# Antibody Fv design against a TusA family sulfurtransferase

The binder covered a patch of the TusA family sulfurtransferase from *Maribrevibacterium harenarium* made up of a loop, Glu18 to Pro22, and the helices beside it. Leu25, Leu26, Leu30, Tyr57 and Met60 offered hydrophobic surface, flanked by Lys29 and Arg56. Nearby lay the acidic Asp47, Glu48 and Asp53.

Target sequence: MVMLQTELEYDLLVDAREDRCPMPLLKAKLALAKCQPGQIICLMATDEGSLQDVPRYLDMVSHRLLEQAMVEDCCYFLIEKGVA

Starting Fv: VH: QVQLVQSGAEVKKPGASVKVSCKASGYTDDYDTISWVRQAPGQGIEWMGWIQQEIDFGNYAQKVQGRVTMTTDRSTSTAYMDLRSLRSDDTAVYYCARNLDFLASAGGYEEQMIVWGQGTTVTVSS VL: DVVMTQSPLSLPVTLGQPASISCRSSQSDSRSGGYNYLNWFQQRPGQSPRRLIYKVSNRSSGVPDRFSGSGSGTDFTLKISRVEAEDVGFYYCMQDFHSSYTFGGGTKVEIK

This is the structural model for those sequences.
């Protein structure tokens, strides 16, 4: 088992393991819309395109990628809701 | 039911640009993804890219990366594909396709390339 | 890069008889959950493509039940149980990798 390096909990789990791009990003955006600034979602994706697309999308918006990890072919992304 | 109507045929010289439009008539959703493909004469189908309306995010095929821009105008339900620095091997029929919302709670399933436009012939010749 | 190889390239069939088209991917989709996003498209002469099958074996809305898809890993098959005159045209498999779509080269189905 590969351990995640963050001690942070998350407020909302977004399970996109059965999805292909762009669906994980769309689900993440919709989940973040339900969050208050500072809240954190955990996005789970298995689509290899997400490794490149999630950071690229987050560079376009005000949210922050706190951690990204691969555990047993599943990518985990901890994303903090930004202020604007 | 949704229909996609594309702009008319274009004849261009090498080095020019072309902008193909794809207008949806009927009900559409901001969660739809618009894909663009092309088909050179006598050839198979080649993917060019997709753009997702709600997140304003997309991906382009490496072969056209840097020469293509895909955009949407939600107020007119129209998608656009702008291809620049045209070459003779860009001669093709260009198709748009629109996927339905795959956030539907009942299935959660991805519906890709389910409604197609009629195609737009772009001819690039000197 | 991922290559999708179809066979045969040309498939002459007798009306009412079965037809089978093969698609092989150069890479396996090894993602967790075991799903493959292999699609089959039909393009009738002079028409836009349309999707027949998604996620290997699911028929799209309005597609007759004579069309079926199967396969896993790198090997996939489209079958037409009884070919009809309207089935003439090209058939393409397609799979996404790294947020990019890759189509097979196509199989021409024609009535002999």
């Amino acid at each position: 088992m590969v351990m995640l390096q963050t001690e942070l909990e998350y407020d909302l789990l977004v399970d996109a393991r059965e999805d292909r791009c762009p669906m994980p990003l769309l689900k993440a955006k919709l989940a973040l819309a339900k969050c208050q600034p500072g809240q954190i979602i955990c996005l789970m994706a298995t689509d290899e395109g997400s490794l490149q697309d999630v950071p690229r999308y987050l560079d376009m918006v005000s949210h922050r990628l706190l951690e990204q990890a691969m555990v047993e072919d599943c990518c985990y992304f901890l994303i903090e809701k930004g202020v604007a | 039911q949704v229909q996609l109507v594309q702009s008319g045929a274009e004849v261009k010289k090498p080095g020019a640009s072309v902008k193909v439009s794809c207008k949806a008539s009927g009900y559409t959703d901001d969660y739809d993804t618009i894909s663009w493909v092309r088909q050179a004469p006598g050839q198979g189908i080649e993917w060019m890219g997709w753009i997702q309306q709600e997140i304003d995010f997309g991906n382009y095929a490496q072969k056209v990366q840097g020469r293509v821009t895909m955009t949407t105008d939600r107020s007119t339900s129209t998608a656009y594909m702008d291809l620049r620095s045209l070459r003779s091997d860009d001669t093709a029929v260009y198709y748009c396709a629109r996927n339905l919302d795959f956030l539907a709670s009942a299935g959660g399933y991805e519906e890709q390339m389910i409604v197609w436009g009629q195609g737009t012939t772009v001819t690039v010749s000197s | 890069d991922v290559v999708m190889t179809q066979s045969p390239l040309s498939l002459p069939v007798t009306l009412g008889q079965p037809a089978s088209i093969s698609c092989r991917s150069s890479q396996s989709d090894s993602r967790s959950g075991g799903y493959n996003y292999l699609n089959w498209f039909q393009q009738r002469p002079g028409q836009s493509p349309r999707r027949l099958i998604y996620k290997v074996s699911n028929r799209s809305s309005g597609v007759p039940d004579r069309f079926s898809g199967s396969g896993s890993g790198t090997d996939f098959t489209l079958k037409i149980s009884r070919v009809e005159a309207e089935d003439v045209g090209f058939y393409y498999c397609m799979q996404d990798f790294h947020s990019s779509y890759t189509f097979g080269g196509g199989t021409k189905v024609e009535i002999k």

All structures and binding effects here were computed, and would need confirming by experiment. Residues marked VH or VL belong to the binder and all others to the target, with numbering sequential along each chain. Each variant was made from, and compared with, the best design so far, called the template.

## The VL contacts with Arg20

The first variant combined VL D29R and VL D96Y. Both aspartates formed salt bridges with Arg20, and VL Asp96 also lay near the like-charged Asp47. The pair was predicted to weaken binding greatly, and no reliable pose emerged. Removing both acids while adding a positive charge near Arg20 probably spoiled the charge match, though neither mutation was tested alone.

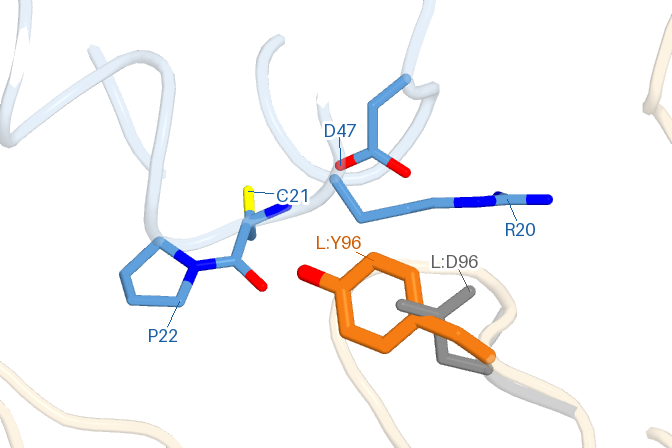
VL D96Y overlaid on the template's pose, with the old side chain gray, the new one orange, and target Arg20, Cys21, Pro22 and Asp47 blue. Dashes in these pictures mark polar contacts in a single prediction; some don't hold up in repeat predictions, and the text doesn't count them.

## The VH loops and the hydrophobic patch

VH A106I enlarged a CDR-H3 residue that had no consistent contact with the target. The variant was level with the template by the score and was not kept. The isoleucine found no lasting contact either.

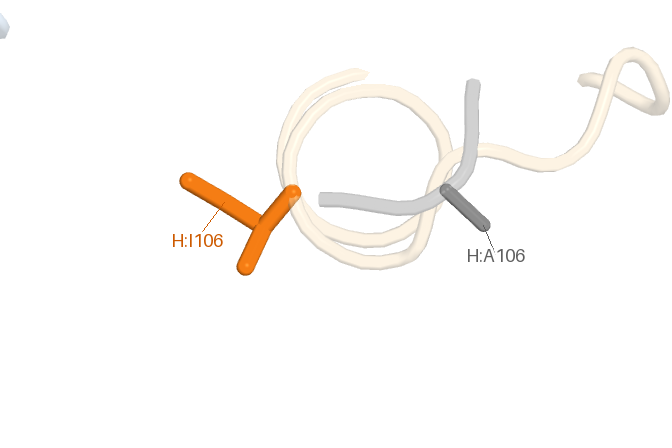
VH A106I, with the template overlaid on the new pose and no target residue near enough to draw.

VH Y31F removed the hydroxyl from a CDR-H1 ring resting on Leu26 and Leu30. Predicted binding was essentially unchanged, so the tyrosine stayed. Phenylalanine covered the same leucines, suggesting that the hydroxyl mattered little. New hydrogen bonds elsewhere, from VH Asn59 to Arg56 and a backbone bond between VL Arg31 and Thr46, brought no net gain.

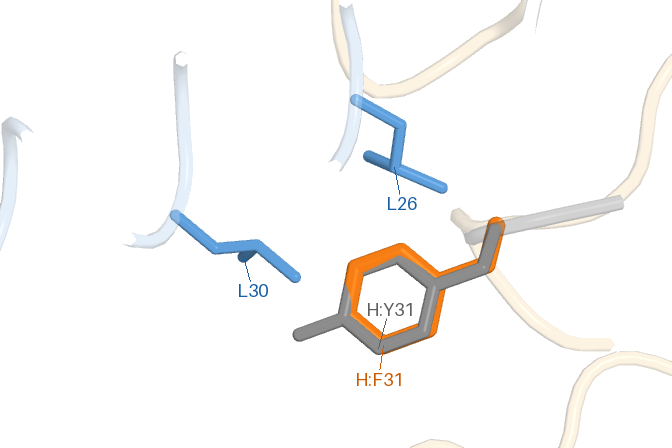
VH Y31F beside target Leu26 and Leu30.

VH F57V shrank a CDR-H2 side chain that lay against Leu25, Asp53, Arg56, Tyr57 and Met60. This variant was inferior by the score. Valine reached only Asp53 and the pose shifted. VH Phe102 met Leu26, but the VH Gly58 backbone bond to Arg56 was lost, as was packing by VH Ile55 on Lys29 and VL His98 on Glu48. Valine was probably too small to span the surface the ring had covered.

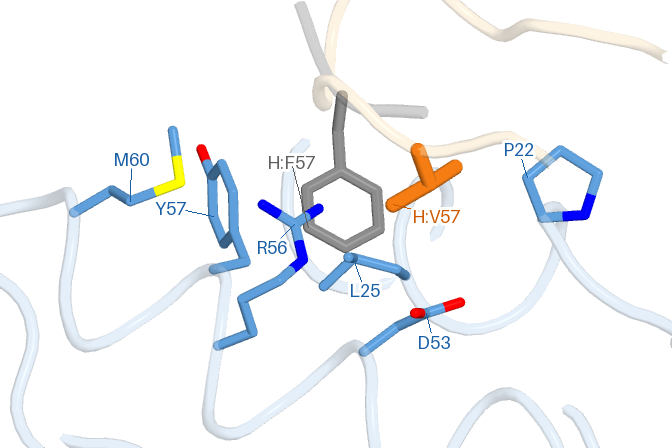
VH F57V among target Pro22, Leu25, Asp53, Arg56, Tyr57 and Met60.

## VL near Glu18, Cys21 and Asp53

VL Y37F and VL S99Y were made together. VL Tyr37 hydrogen-bonded to the Glu18 backbone and leaned on Arg20, while VL Ser99 touched Cys21 and hydrogen-bonded to Asp53. The score hardly moved, and the template was retained. The Fv adopted a different pose, in which VL Phe37 only grazed Glu18, while VL Tyr99 met Met23 and hydrogen-bonded to Asp19 and Lys27. These contacts may have offset the lost ones.

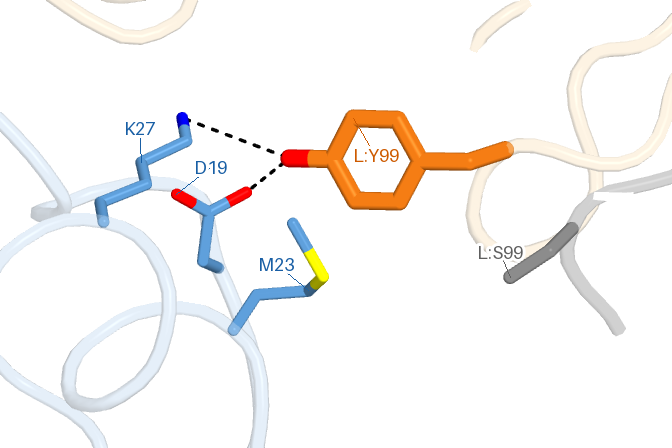
VL S99Y with target Asp19, Met23 and Lys27, the template overlaid on the new pose.

VL S99D replaced the same serine, the partner of Cys21 and Asp53, with an acid. It was far inferior by the score and could not be placed with confidence. A carboxylate here would probably be repelled by Asp53, to which the serine hydroxyl could donate a hydrogen bond.

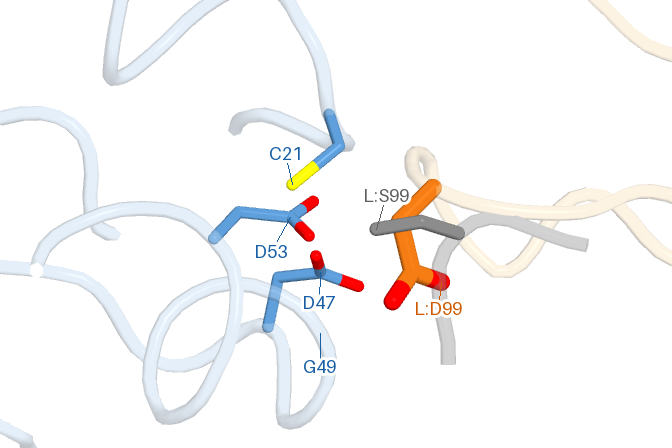
VL S99D overlaid on the template's pose, near target Cys21, Asp47, Gly49 and Asp53.

## CDR-H2 and CDR-H3 along the helices

VH Q52V changed a glutamine that sat against Pro22. The mutation was predicted to weaken binding, and it left the pose uncertain. The shorter, branched valine may have fitted the proline less well, but there were no dependable contacts to check this against.

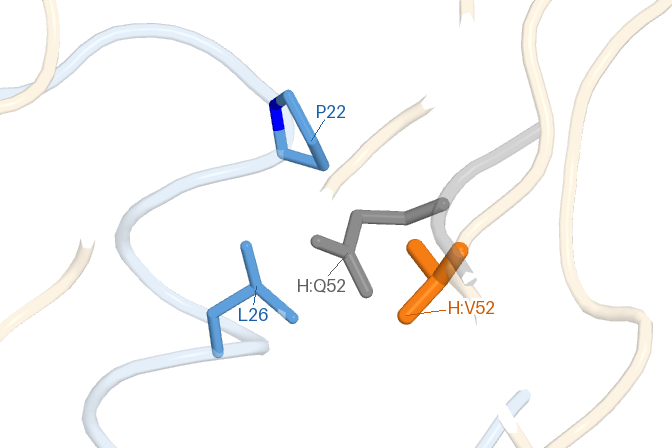
VH Q52V near target Pro22 and Leu26.

VH G58R added a long, charged side chain to a residue whose backbone hydrogen-bonded to Arg56. It made no appreciable difference to predicted binding and was not adopted. The backbone bond survived, and the side chain added no contact. Elsewhere, the VL Asp96 salt bridge to Arg20 disappeared at no evident cost.

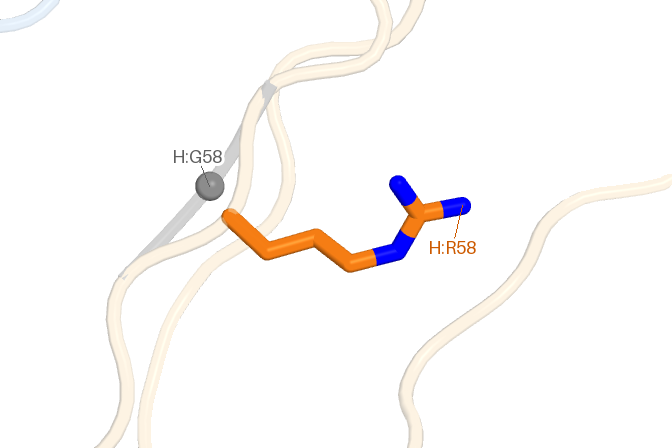
VH G58R, with no target residue close enough to be drawn.

VH F102Y put a hydroxyl on a CDR-H3 ring that had no stable target contact. The variant roughly tied with the template by the score and was set aside. The tyrosine merely brushed Met23, and VL Tyr37 lost its bond to the Glu18 backbone. The hydroxyl apparently found no useful partner.

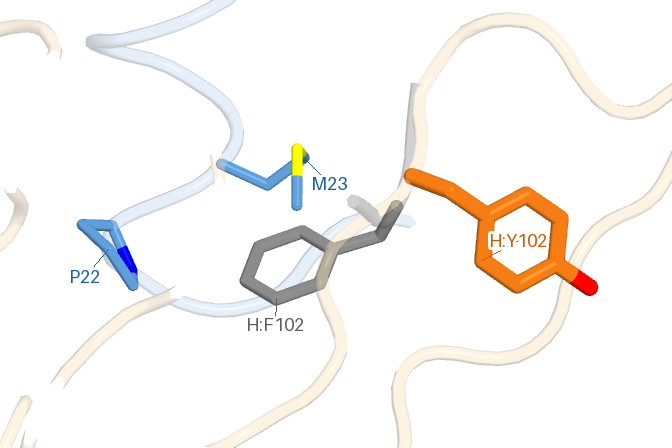
VH F102Y near target Pro22 and Met23.

VH F57R was paired with VH F102I. The first replaced the ring spanning Leu25, Asp53, Arg56, Tyr57 and Met60, and the second a ring with no regular contact. Together they were predicted to weaken binding, and no trustworthy pose was found. A positive charge on hydrophobic surface beside Arg56 was a plausible cause, although the second mutation may have contributed.

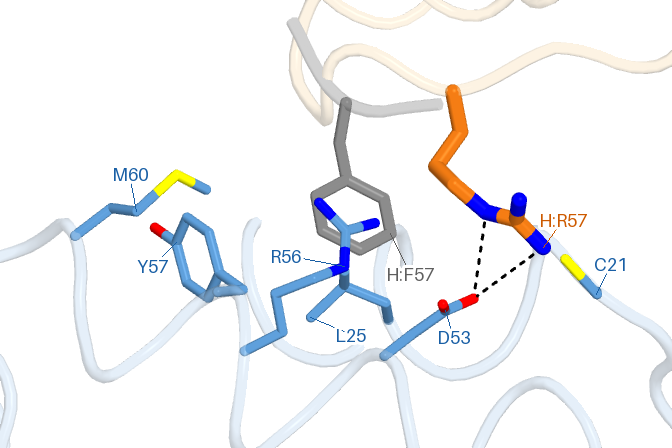
VH F57R among target Cys21, Leu25, Asp53, Arg56, Tyr57 and Met60.

VH I55L moved the branch point of a side chain nestled against Leu25, Leu26, Lys29 and Tyr57. It was predicted to strengthen binding, and this variant became the template. Leucine touched the same residues, while the VL Asp96 salt bridge to Arg20 was lost. The contacts did not explain the gain, though leucine's shape may have suited the site better.

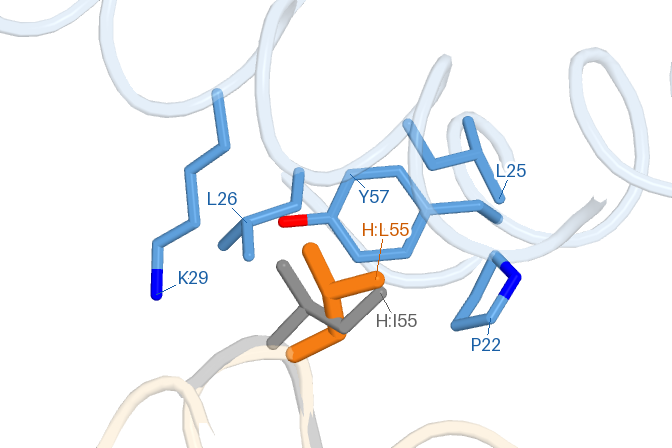
VH I55L among target Pro22, Leu25, Leu26, Lys29 and Tyr57.

## CDR-H2, CDR-H3 and CDR-L3 across the interface

VH L55M and VL S99W came next, altering the leucine on Leu25, Leu26, Lys29 and Tyr57 and the serine at Cys21 and Asp53. The combination was inferior by the score. In a different pose, VH Met55 only skimmed Lys29, Leu30 and Ala33, while VL Trp99 lay on Met23 and hydrogen-bonded to Asp19. As in the variant carrying VL Tyr99, a large ring may have displaced the Fv, but the effects of the two mutations could not be separated.

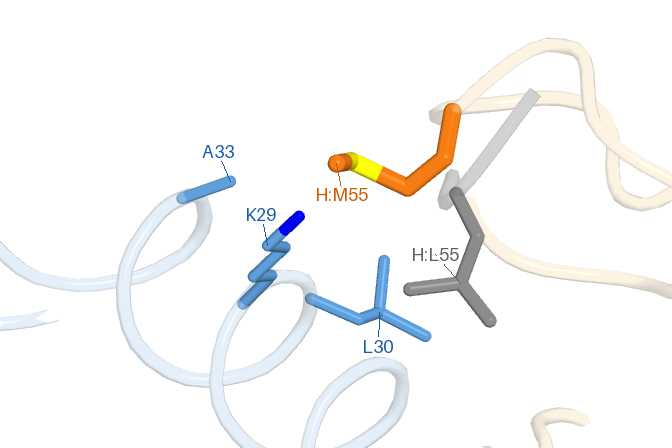
VH L55M with target Lys29, Leu30 and Ala33, the template overlaid on the new pose.

VH G58A added a methyl group at the glycine whose backbone bonded to Arg56. Binding was predicted to weaken sharply. The pose changed, and the alanine made no lasting contact. Since arginine had been tolerated here on the earlier template, neither crowding nor a strict need for glycine readily explained the loss.

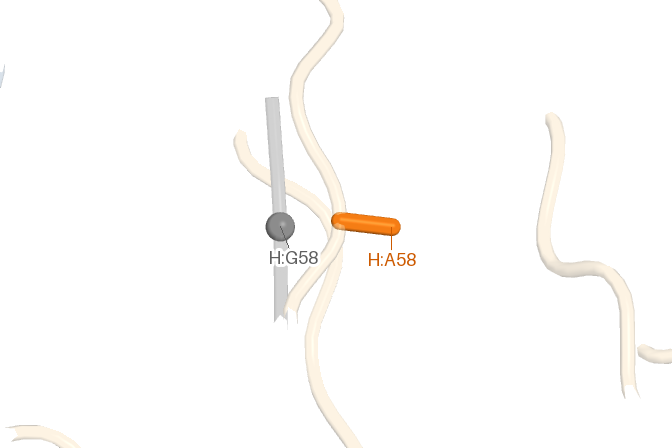
VH G58A, with the template overlaid on the new pose and no target residue within drawing range.

VH A106I returned, now with VL F97S. The alanine had no consistent contact, and the phenylalanine only lightly touched Arg20. This variant was superior by the score and became the template. VH Ile106 packed against Lys27, VL Ser97 grazed Arg20 and Asp47, and VL His98 gained a backbone hydrogen bond with Asp47. Packing by VH Gln52 on Leu26 and VL His98 on Glu48 was lost, along with a backbone bond between VL Asp96 and Arg20.

Removing the ring may have let CDR-L3 settle near Asp47 while the isoleucine reached Lys27. However, VH A106I alone had been neutral on the earlier template and VL F97S was never tested alone, so the gain could be credited only to the pair.

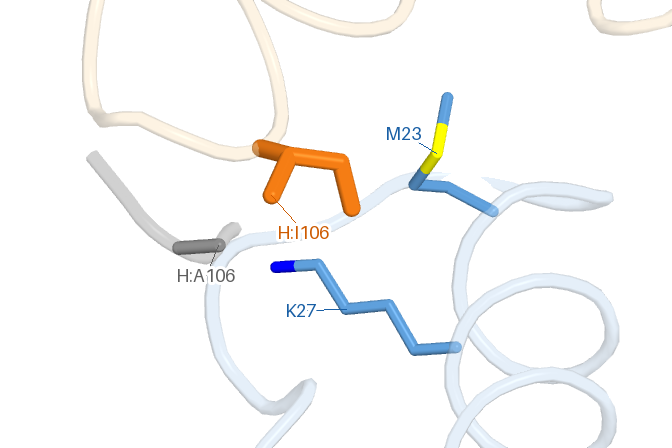
VH A106I near target Met23 and Lys27, with the previous template overlaid on the new pose.

VL S99E lengthened and charged the serine, which now touched Cys21 and Gly49 and still hydrogen-bonded to Asp53. The result was far inferior by the score. Glutamate made only glancing contact with Gln52, VH Ile106 left Lys27, and VL Asp96 no longer lay near Asp47. As with aspartate, repulsion from the target's acidic residues was the likely reason.

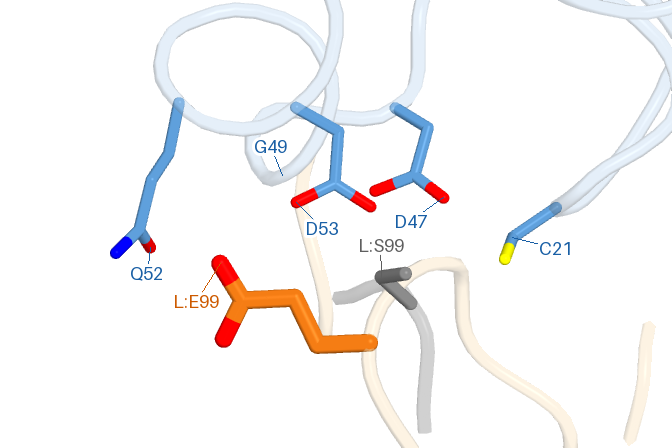
VL S99E near target Cys21, Asp47, Gly49, Gln52 and Asp53.

## The resulting interface

The best design carried VH I55L, VH A106I and VL F97S. It was far superior to the starting Fv by the score, and its interface was predicted with moderate confidence.

Final Fv: VH: QVQLVQSGAEVKKPGASVKVSCKASGYTDDYDTISWVRQAPGQGIEWMGWIQQELDFGNYAQKVQGRVTMTTDRSTSTAYMDLRSLRSDDTAVYYCARNLDFLASIGGYEEQMIVWGQGTTVTVSS VL: DVVMTQSPLSLPVTLGQPASISCRSSQSDSRSGGYNYLNWFQQRPGQSPRRLIYKVSNRSSGVPDRFSGSGSGTDFTLKISRVEAEDVGFYYCMQDSHSSYTFGGGTKVEIK

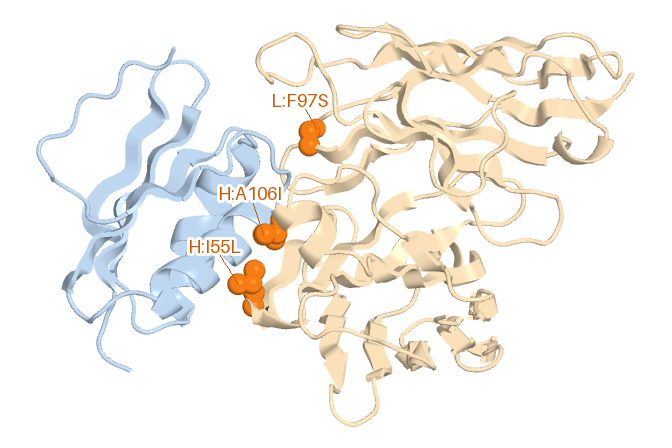
The whole final complex, with the target pale blue, the binder pale orange, and side chains that differ from the start as orange spheres.

## What the predictions favored

The predictions favored hydrophobic cover of the helices: leucine at VH 55, a large aromatic at VH 57, and tyrosine or phenylalanine at VH 31. In the final model, VH Phe102 added cover of Met23, Leu26 and Leu30, while VH Trp50 and VH Gln52 lay on Pro22. Isoleucine at VH 106 helped when combined with serine at VL 97.

Polar contacts surrounded this core. VH Glu54 paired with Lys29, VL Asp29 with Arg20, and the VH Gly58 backbone with Arg56. The small, neutral VL Ser99 suited Asp53, whereas variants with large rings there took other poses without gain. The VL Asp96 salt bridge appeared dispensable.

The changes to avoid, by these predictions, were an acid at VL 99, alanine at VH 58, valine at VH 52, loss of the ring at VH 57, and joint replacement of the VL aspartates facing Arg20.